Engineer: The target is a putative 3-methyladenine DNA glycosylase from the Bacteroidota/Chlorobiota group.

Target sequence: MVTLCMPEPLPKEFYLQNTEYVARQLIGCILSVPGYHVRLTETEAYLPANDAACHASRGITRRNAPMFNDGGILYLYLIYGLHWCCNIVTEPAGLGAAVLLRAGIVGTTLADLVPGPGAATRLISGPGRLTRHLRLDGRQNCVSVLGSAGFSVQRDIHTDTYQQHIQATPRIGITHGREHLLRFVVDGS

Starting minibinder: MTKAEEGLKYLRKKEKKFLKENPDFKKEMGAQALYNGGEEIMRDYFSDDDEEVIQKVLDEYVKILEQ

Co-folded model of the target and the binder:
Amino acid sequence: MVTLCMPEPLPKEFYLQNTEYVARQLIGCILSVPGYHVRLTETEAYLPANDAACHASRGITRRNAPMFNDGGILYLYLIYGLHWCCNIVTEPAGLGAAVLLRAGIVGTTLADLVPGPGAATRLISGPGRLTRHLRLDGRQNCVSVLGSAGFSVQRDIHTDTYQQHIQATPRIGITHGREHLLRFVVDGS
Amino acid sequence: MTKAEEGLKYLRKKEKKFLKENPDFKKEMGAQALYNGGEEIMRDYFSDDDEEVIQKVLDEYVKILEQ
């Protein structure tokens, strides 16, 4: 393996931007967690204002409190007692916004994520399946993704290839507000 | 029953049990969270080869959640 300089993690300022923009820009980026890497292929934005589908639209609660922090941390919640959904918090503190991670190509090394037929076989679809493969649960709630303790998000030389093939669609699981295309997915995922 | 009708029945049973144990969940977290969990339950219940059936169930489920 060639010794590669890891790109710098995406800085805090990236996550303080508009949530729709962040969700789109995360496509093709690599989330690294202890033991695993995932190239993100499907994200959904949940906006701080005028978004009934966002948990935060109903105000702050003990469960959703992480969404009201400065962007750049994980927000995980358990559903049906079985599955964890992982989000990256966005925008400045007080706003209540996040990006749901819905799918990605999972590997144990960065070499596993080089585009090609091999990588395509490691695509994991579904937010609960994704967290299960990454070994994420409530213990990672509020963990920073700014480059500490093995948690980071970075671009690599392949990120722009994925960025060229994004489709924007309505979010999955809603019937109202579908005119705002807040789901971003790579063709073929 | 069709595969989709069987899947939806299974999902609704799981949802009923979950909401009985967590009566404030839908109000706090919204229908979208229940949909995401339902998606995962259906992907566990069916196989990856059943994507069309999974989507049929979930399309119906989102309508139910709206009610």

Analyst: All structures and binding effects here are computed predictions, not measurements.

Engineer: The binder's Leu34 rests against target Tyr80. What does Leu34 to Ile do?

Analyst: It is predicted to be tolerated, with no real gain, so the starting design stays. Ile34 only grazes target Ile79 and Tyr80. New contacts elsewhere, including a hydrogen bond from binder Asn36 to target Tyr77, may compensate.

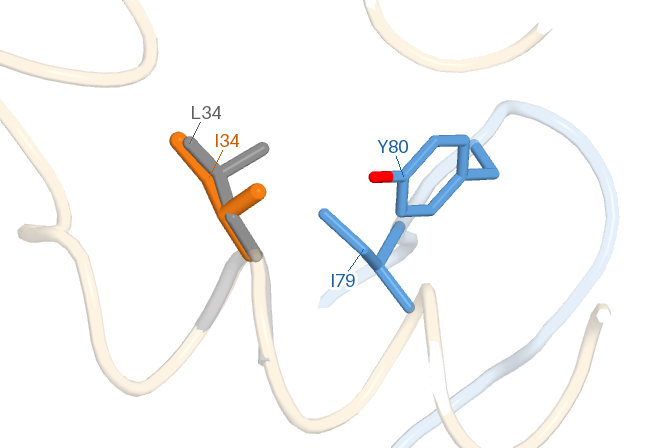
Leu34 to Ile beside target Ile79 and Tyr80, with the old side chain gray, the new one orange and target residues blue. In every panel, a dashed line is a polar contact in that particular model; the text goes by what most predictions agree on, which may be fewer bonds.

Engineer: What about Leu11 to Trp with Gln32 to Trp? Leu11 brushes target Tyr80, while Gln32 touches target Ile174 and hydrogen-bonds to Tyr46 and the Ile172 backbone.

Analyst: Predicted affinity is about level, and neither is kept. Trp11 hydrogen-bonds to target Tyr80, but binder Tyr61 stops doing so. Trp32 trades its hydrogen bonds for packing against target Glu44 and Tyr46, so gains and losses may cancel.

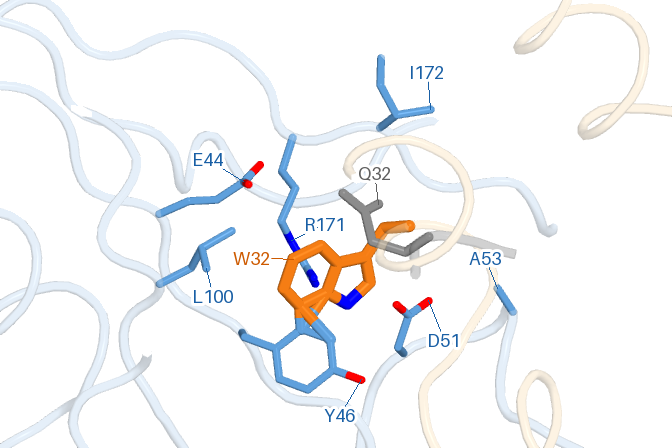
Gln32 to Trp, with target residues including Glu44, Tyr46 and Ile172.

Engineer: In binder helix 2, Phe25 lies against target Arg63 and Ile79. How does Phe25 to Asn fare?

Analyst: It is predicted to impair binding. The mutant has no reliable modeled placement; a small polar amide probably cannot replace the ring's packing.

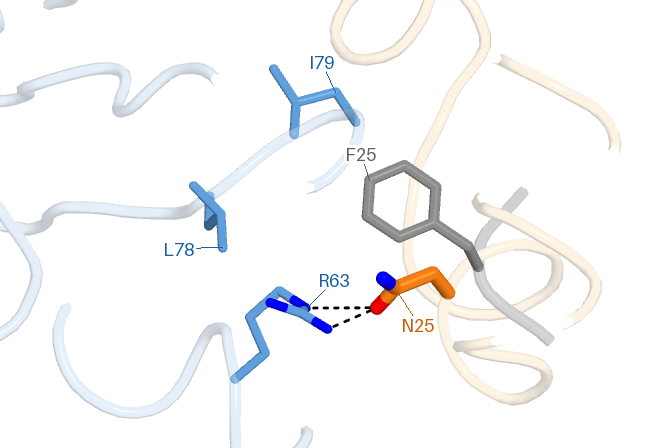
Phe25 to Asn near target Arg63, Leu78 and Ile79.

Engineer: And Glu40 to Met with Arg43 to Glu, in helix 3? Glu40 sits against target His83 and Gly126 through Gly128, hydrogen-bonding to the Gly128 and Arg129 backbone. Arg43 contacts target Arg129.

Analyst: Predicted affinity rises, making this the best design so far. Met40 nestles among target Ile79, His83, Cys85, Pro127 and Gly128, and Glu43 forms a salt bridge with target Arg129. Binder Asn36 also gains contacts with target Tyr77 and Cys85. Methionine plausibly suits this partly nonpolar patch, while glutamate replaces repulsion with attraction, but their contributions cannot be separated.

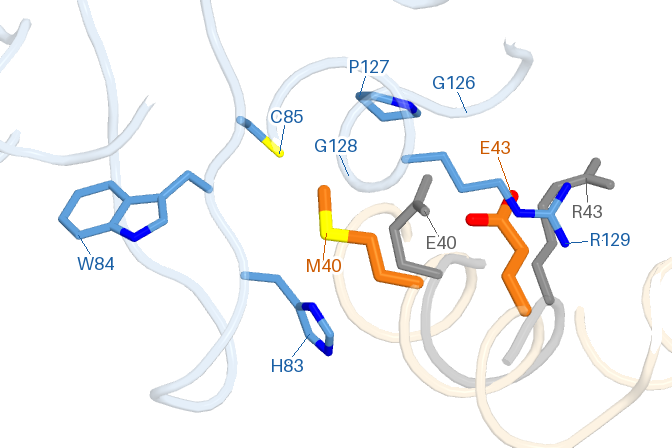
Glu40 to Met and Arg43 to Glu, with target residues including His83, Cys85, Pro127 and Arg129.

Engineer: Carrying both forward, what does Phe25 to Met do at the contact with target Arg63 and Ile79?

Analyst: It comes out behind in the prediction. Met25 reaches both residues, but binder Asn36 loses its new contacts and binder Asp48 its salt bridge to target Arg129. Together with the asparagine result, this suggests that a broad, rigid ring seats the binder better.

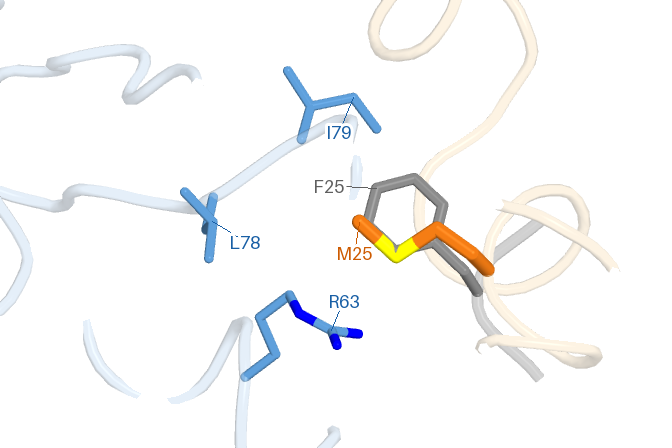
Phe25 to Met near target Arg63, Leu78 and Ile79.

Engineer: What of Gln32 to Tyr with Glu43 to Tyr? Gln32 engages target Tyr46, Ile172 and Ile174, and Glu43 pairs with target Arg129.

Analyst: The mutant is inferior by the score. Tyr32 lies against target Ala52, Ala53, Gly173 and Ile174 without glutamine's hydrogen bonds, and Tyr43 hardly reaches target Arg129. Lost polar interactions at either site could be responsible.

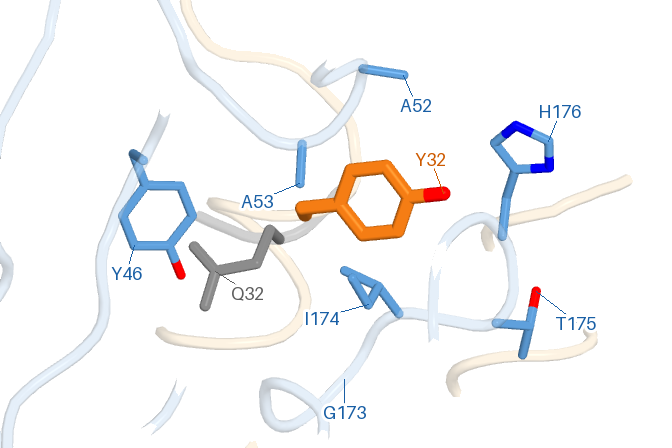
Gln32 to Tyr, with target residues including Tyr46, Ala53 and Ile174.

Engineer: Glu28 touches target Thr61 and forms a salt bridge with Arg63, while binder Val62 lies along target Gly173 through Thr175. What about Glu28 to Tyr with Val62 to Leu?

Analyst: Predicted affinity falls sharply, and no dependable bound arrangement emerges. Removing the charge pair or crowding the target loop might explain it.

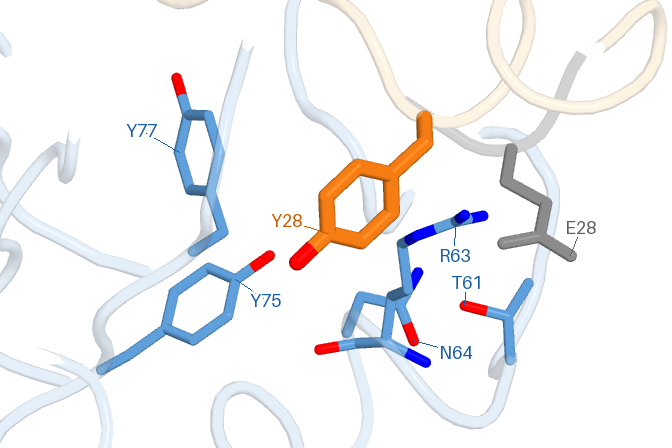
Glu28 to Tyr, overlaid on the earlier design's pose, with target residues including Thr61 and Arg63.

Engineer: And Met29 to Phe with Gly38 to Phe? Met29 contacts target His55, Arg63 and Tyr77, and Gly38 skims target Tyr80.

Analyst: The pair is predicted to be severely damaging. The binder cannot be placed with confidence, so it is only a guess that one ring or both lack room.

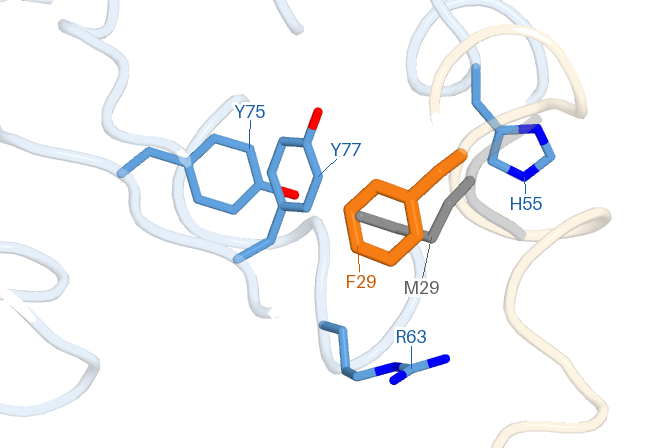
Met29 to Phe among target His55, Arg63, Tyr75 and Tyr77.

Engineer: In helix 3, Ile41 touches target Tyr80 and His83. What does Ile41 to Val do?

Analyst: It is predicted to improve binding and joins the best design so far. Val41 keeps only the contact with target Tyr80, and binder Leu34 now packs against that ring too. Removing one carbon may let the helix settle more comfortably.

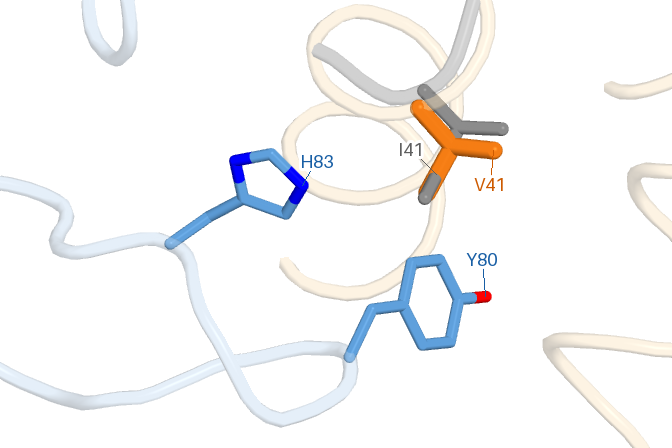
Ile41 to Val beside target Tyr80 and His83.

Engineer: Glu43 still has its salt bridge to target Arg129. How does Glu43 to Ile compare?

Analyst: It comes out far behind in the prediction. Ile43 touches the arginine but cannot pair with its charge, and binder Gln32 and Asn36 lose their hydrogen bonds to target Tyr46 and Tyr77. This lone replacement suggests that the negative charge matters, consistent with the Tyr43 mutant.

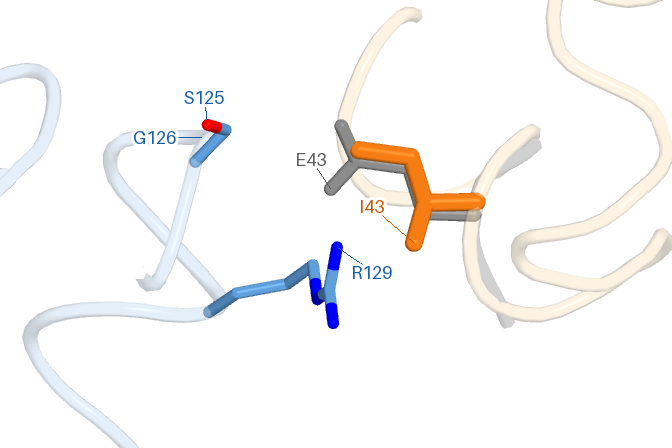
Glu43 to Ile near target Ser125, Gly126 and Arg129.

Engineer: What about Asn36 to Leu with Asp48 to Glu? Asn36 hydrogen-bonds to target Tyr77, and Asp48, in a binder loop, has a salt bridge to target Arg129.

Analyst: The pair is predicted to be advantageous, and both are carried forward. Leu36 fits against target Cys85, Leu100 and Pro127, while Glu48 touches target Arg129 without the bridge. Covering that nonpolar patch plausibly outweighs the lost polar bonds, though neither replacement is tested alone.

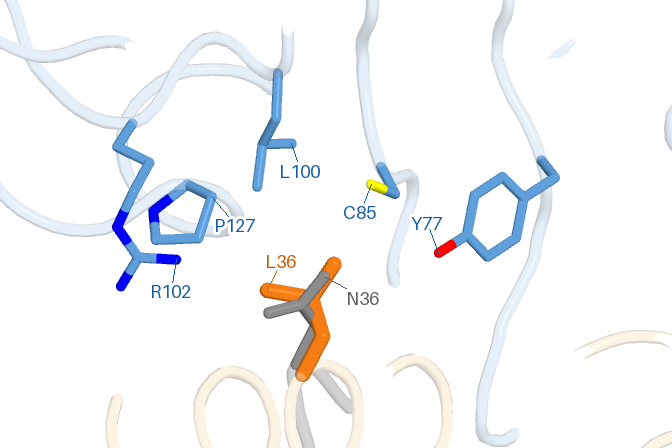
Asn36 to Leu, with target residues including Tyr77, Cys85, Leu100 and Pro127.

Engineer: Leu34 has packing and a backbone hydrogen bond with target Tyr80, and binder Tyr35 covers target Ile172 and Gly173. What follows from Leu34 to Tyr with Tyr35 to His?

Analyst: Predicted affinity falls. Tyr34 keeps only the backbone bond, and His35 touches only target Gly173. Thinner packing at either position is a likely cause.

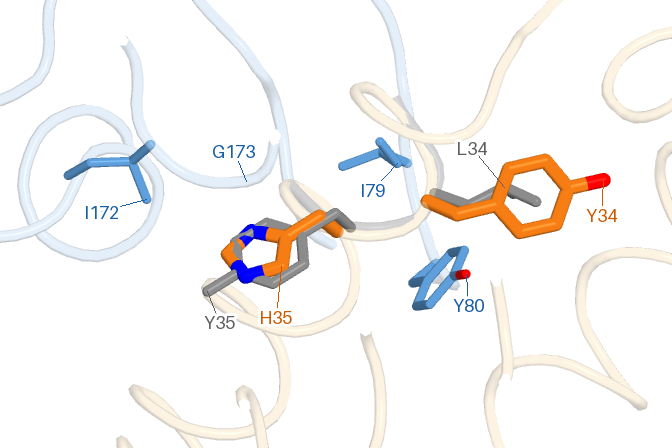
Leu34 to Tyr and Tyr35 to His, with target Ile79, Tyr80, Ile172 and Gly173.

Engineer: In helix 1, Glu15 leans on target Tyr80. What does Glu15 to Ala do?

Analyst: It is predicted to impair binding. Ala15 still touches that tyrosine, so the contacts do not explain the decline.

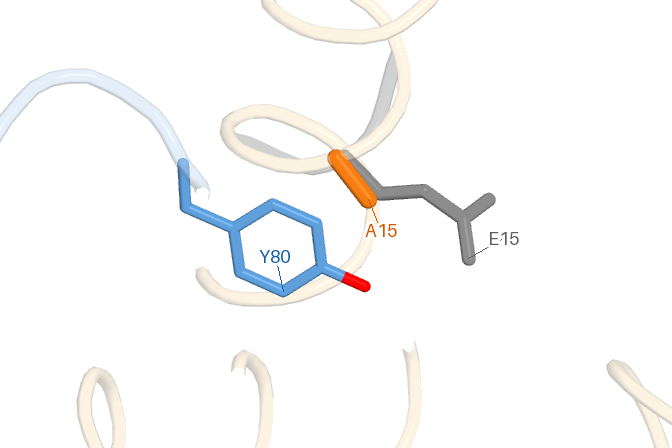
Glu15 to Ala beside target Tyr80.

Engineer: Val41 also rests on target Tyr80. What about Val41 to Ile, now that Leu36 and Glu48 are in the binder?

Analyst: The reversal is inferior by the score. Ile41 keeps the contact, but binder Leu11 loses target Tyr80 and binder Gln32 loses target Ala53. Valine leads in both backgrounds, perhaps because extra bulk shifts the binder.

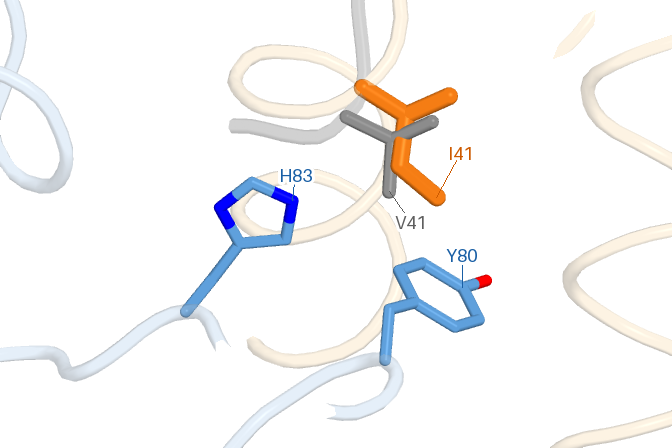
Val41 to Ile beside target Tyr80 and His83.

Engineer: And Gly38 to Leu with Ser47 to Asp? The old residues only graze target Tyr80 and Arg129, respectively.

Analyst: The mutant comes out behind in the prediction. Leu38 finds no consistent partner, and Asp47 scarcely reaches target Arg129. Binder Phe18 moves from target Ile79 to Leu78 and Gly81, and binder Gln32 loses target Ala53 and Ile174, suggesting a less favorable seating.

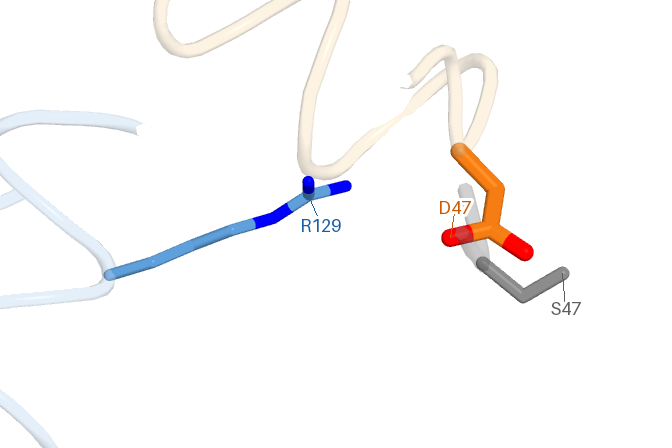
Ser47 to Asp near target Arg129.

Engineer: Which design is best overall?

Analyst: The one combining Asn36 to Leu, Glu40 to Met, Ile41 to Val, Arg43 to Glu and Asp48 to Glu. Its predicted binding is far better than the starting design's, and its interface is modeled with confidence.

Final sequence: MTKAEEGLKYLRKKEKKFLKENPDFKKEMGAQALYLGGEMVMEDYFSEDDEEVIQKVLDEYVKILEQ

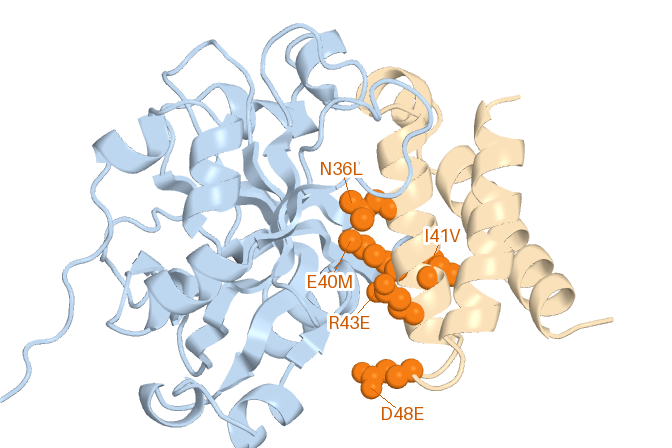
The final complex, with the target pale blue, the binder pale orange and side chains that differ from the start as orange spheres.

Engineer: What does this target want from a binder?

Analyst: The predictions favor nonpolar side chains on helix 3, Leu36 and Met40, against target Cys85 and Pro127, although each arrives with a second replacement. They favor acidic residues near target Arg129: binder Glu43 and Glu48 touch it in the final model, where binder Glu51 supplies the salt bridge. Target Tyr80 is surrounded by binder Leu11, Glu15, Phe18, Leu34, Val41 and Tyr61, with valine preferred to isoleucine at 41 and glutamate to alanine at 15. Against target Arg63 and Ile79, the binder's aromatic Phe25 does better than methionine or asparagine.

The clearest thing to avoid is trading the charge at binder position 43 for a nonpolar side chain. Paired replacements argue less directly for keeping binder Glu28, Met29, Gln32, Tyr35 and Val62, and against adding bulk at Gly38.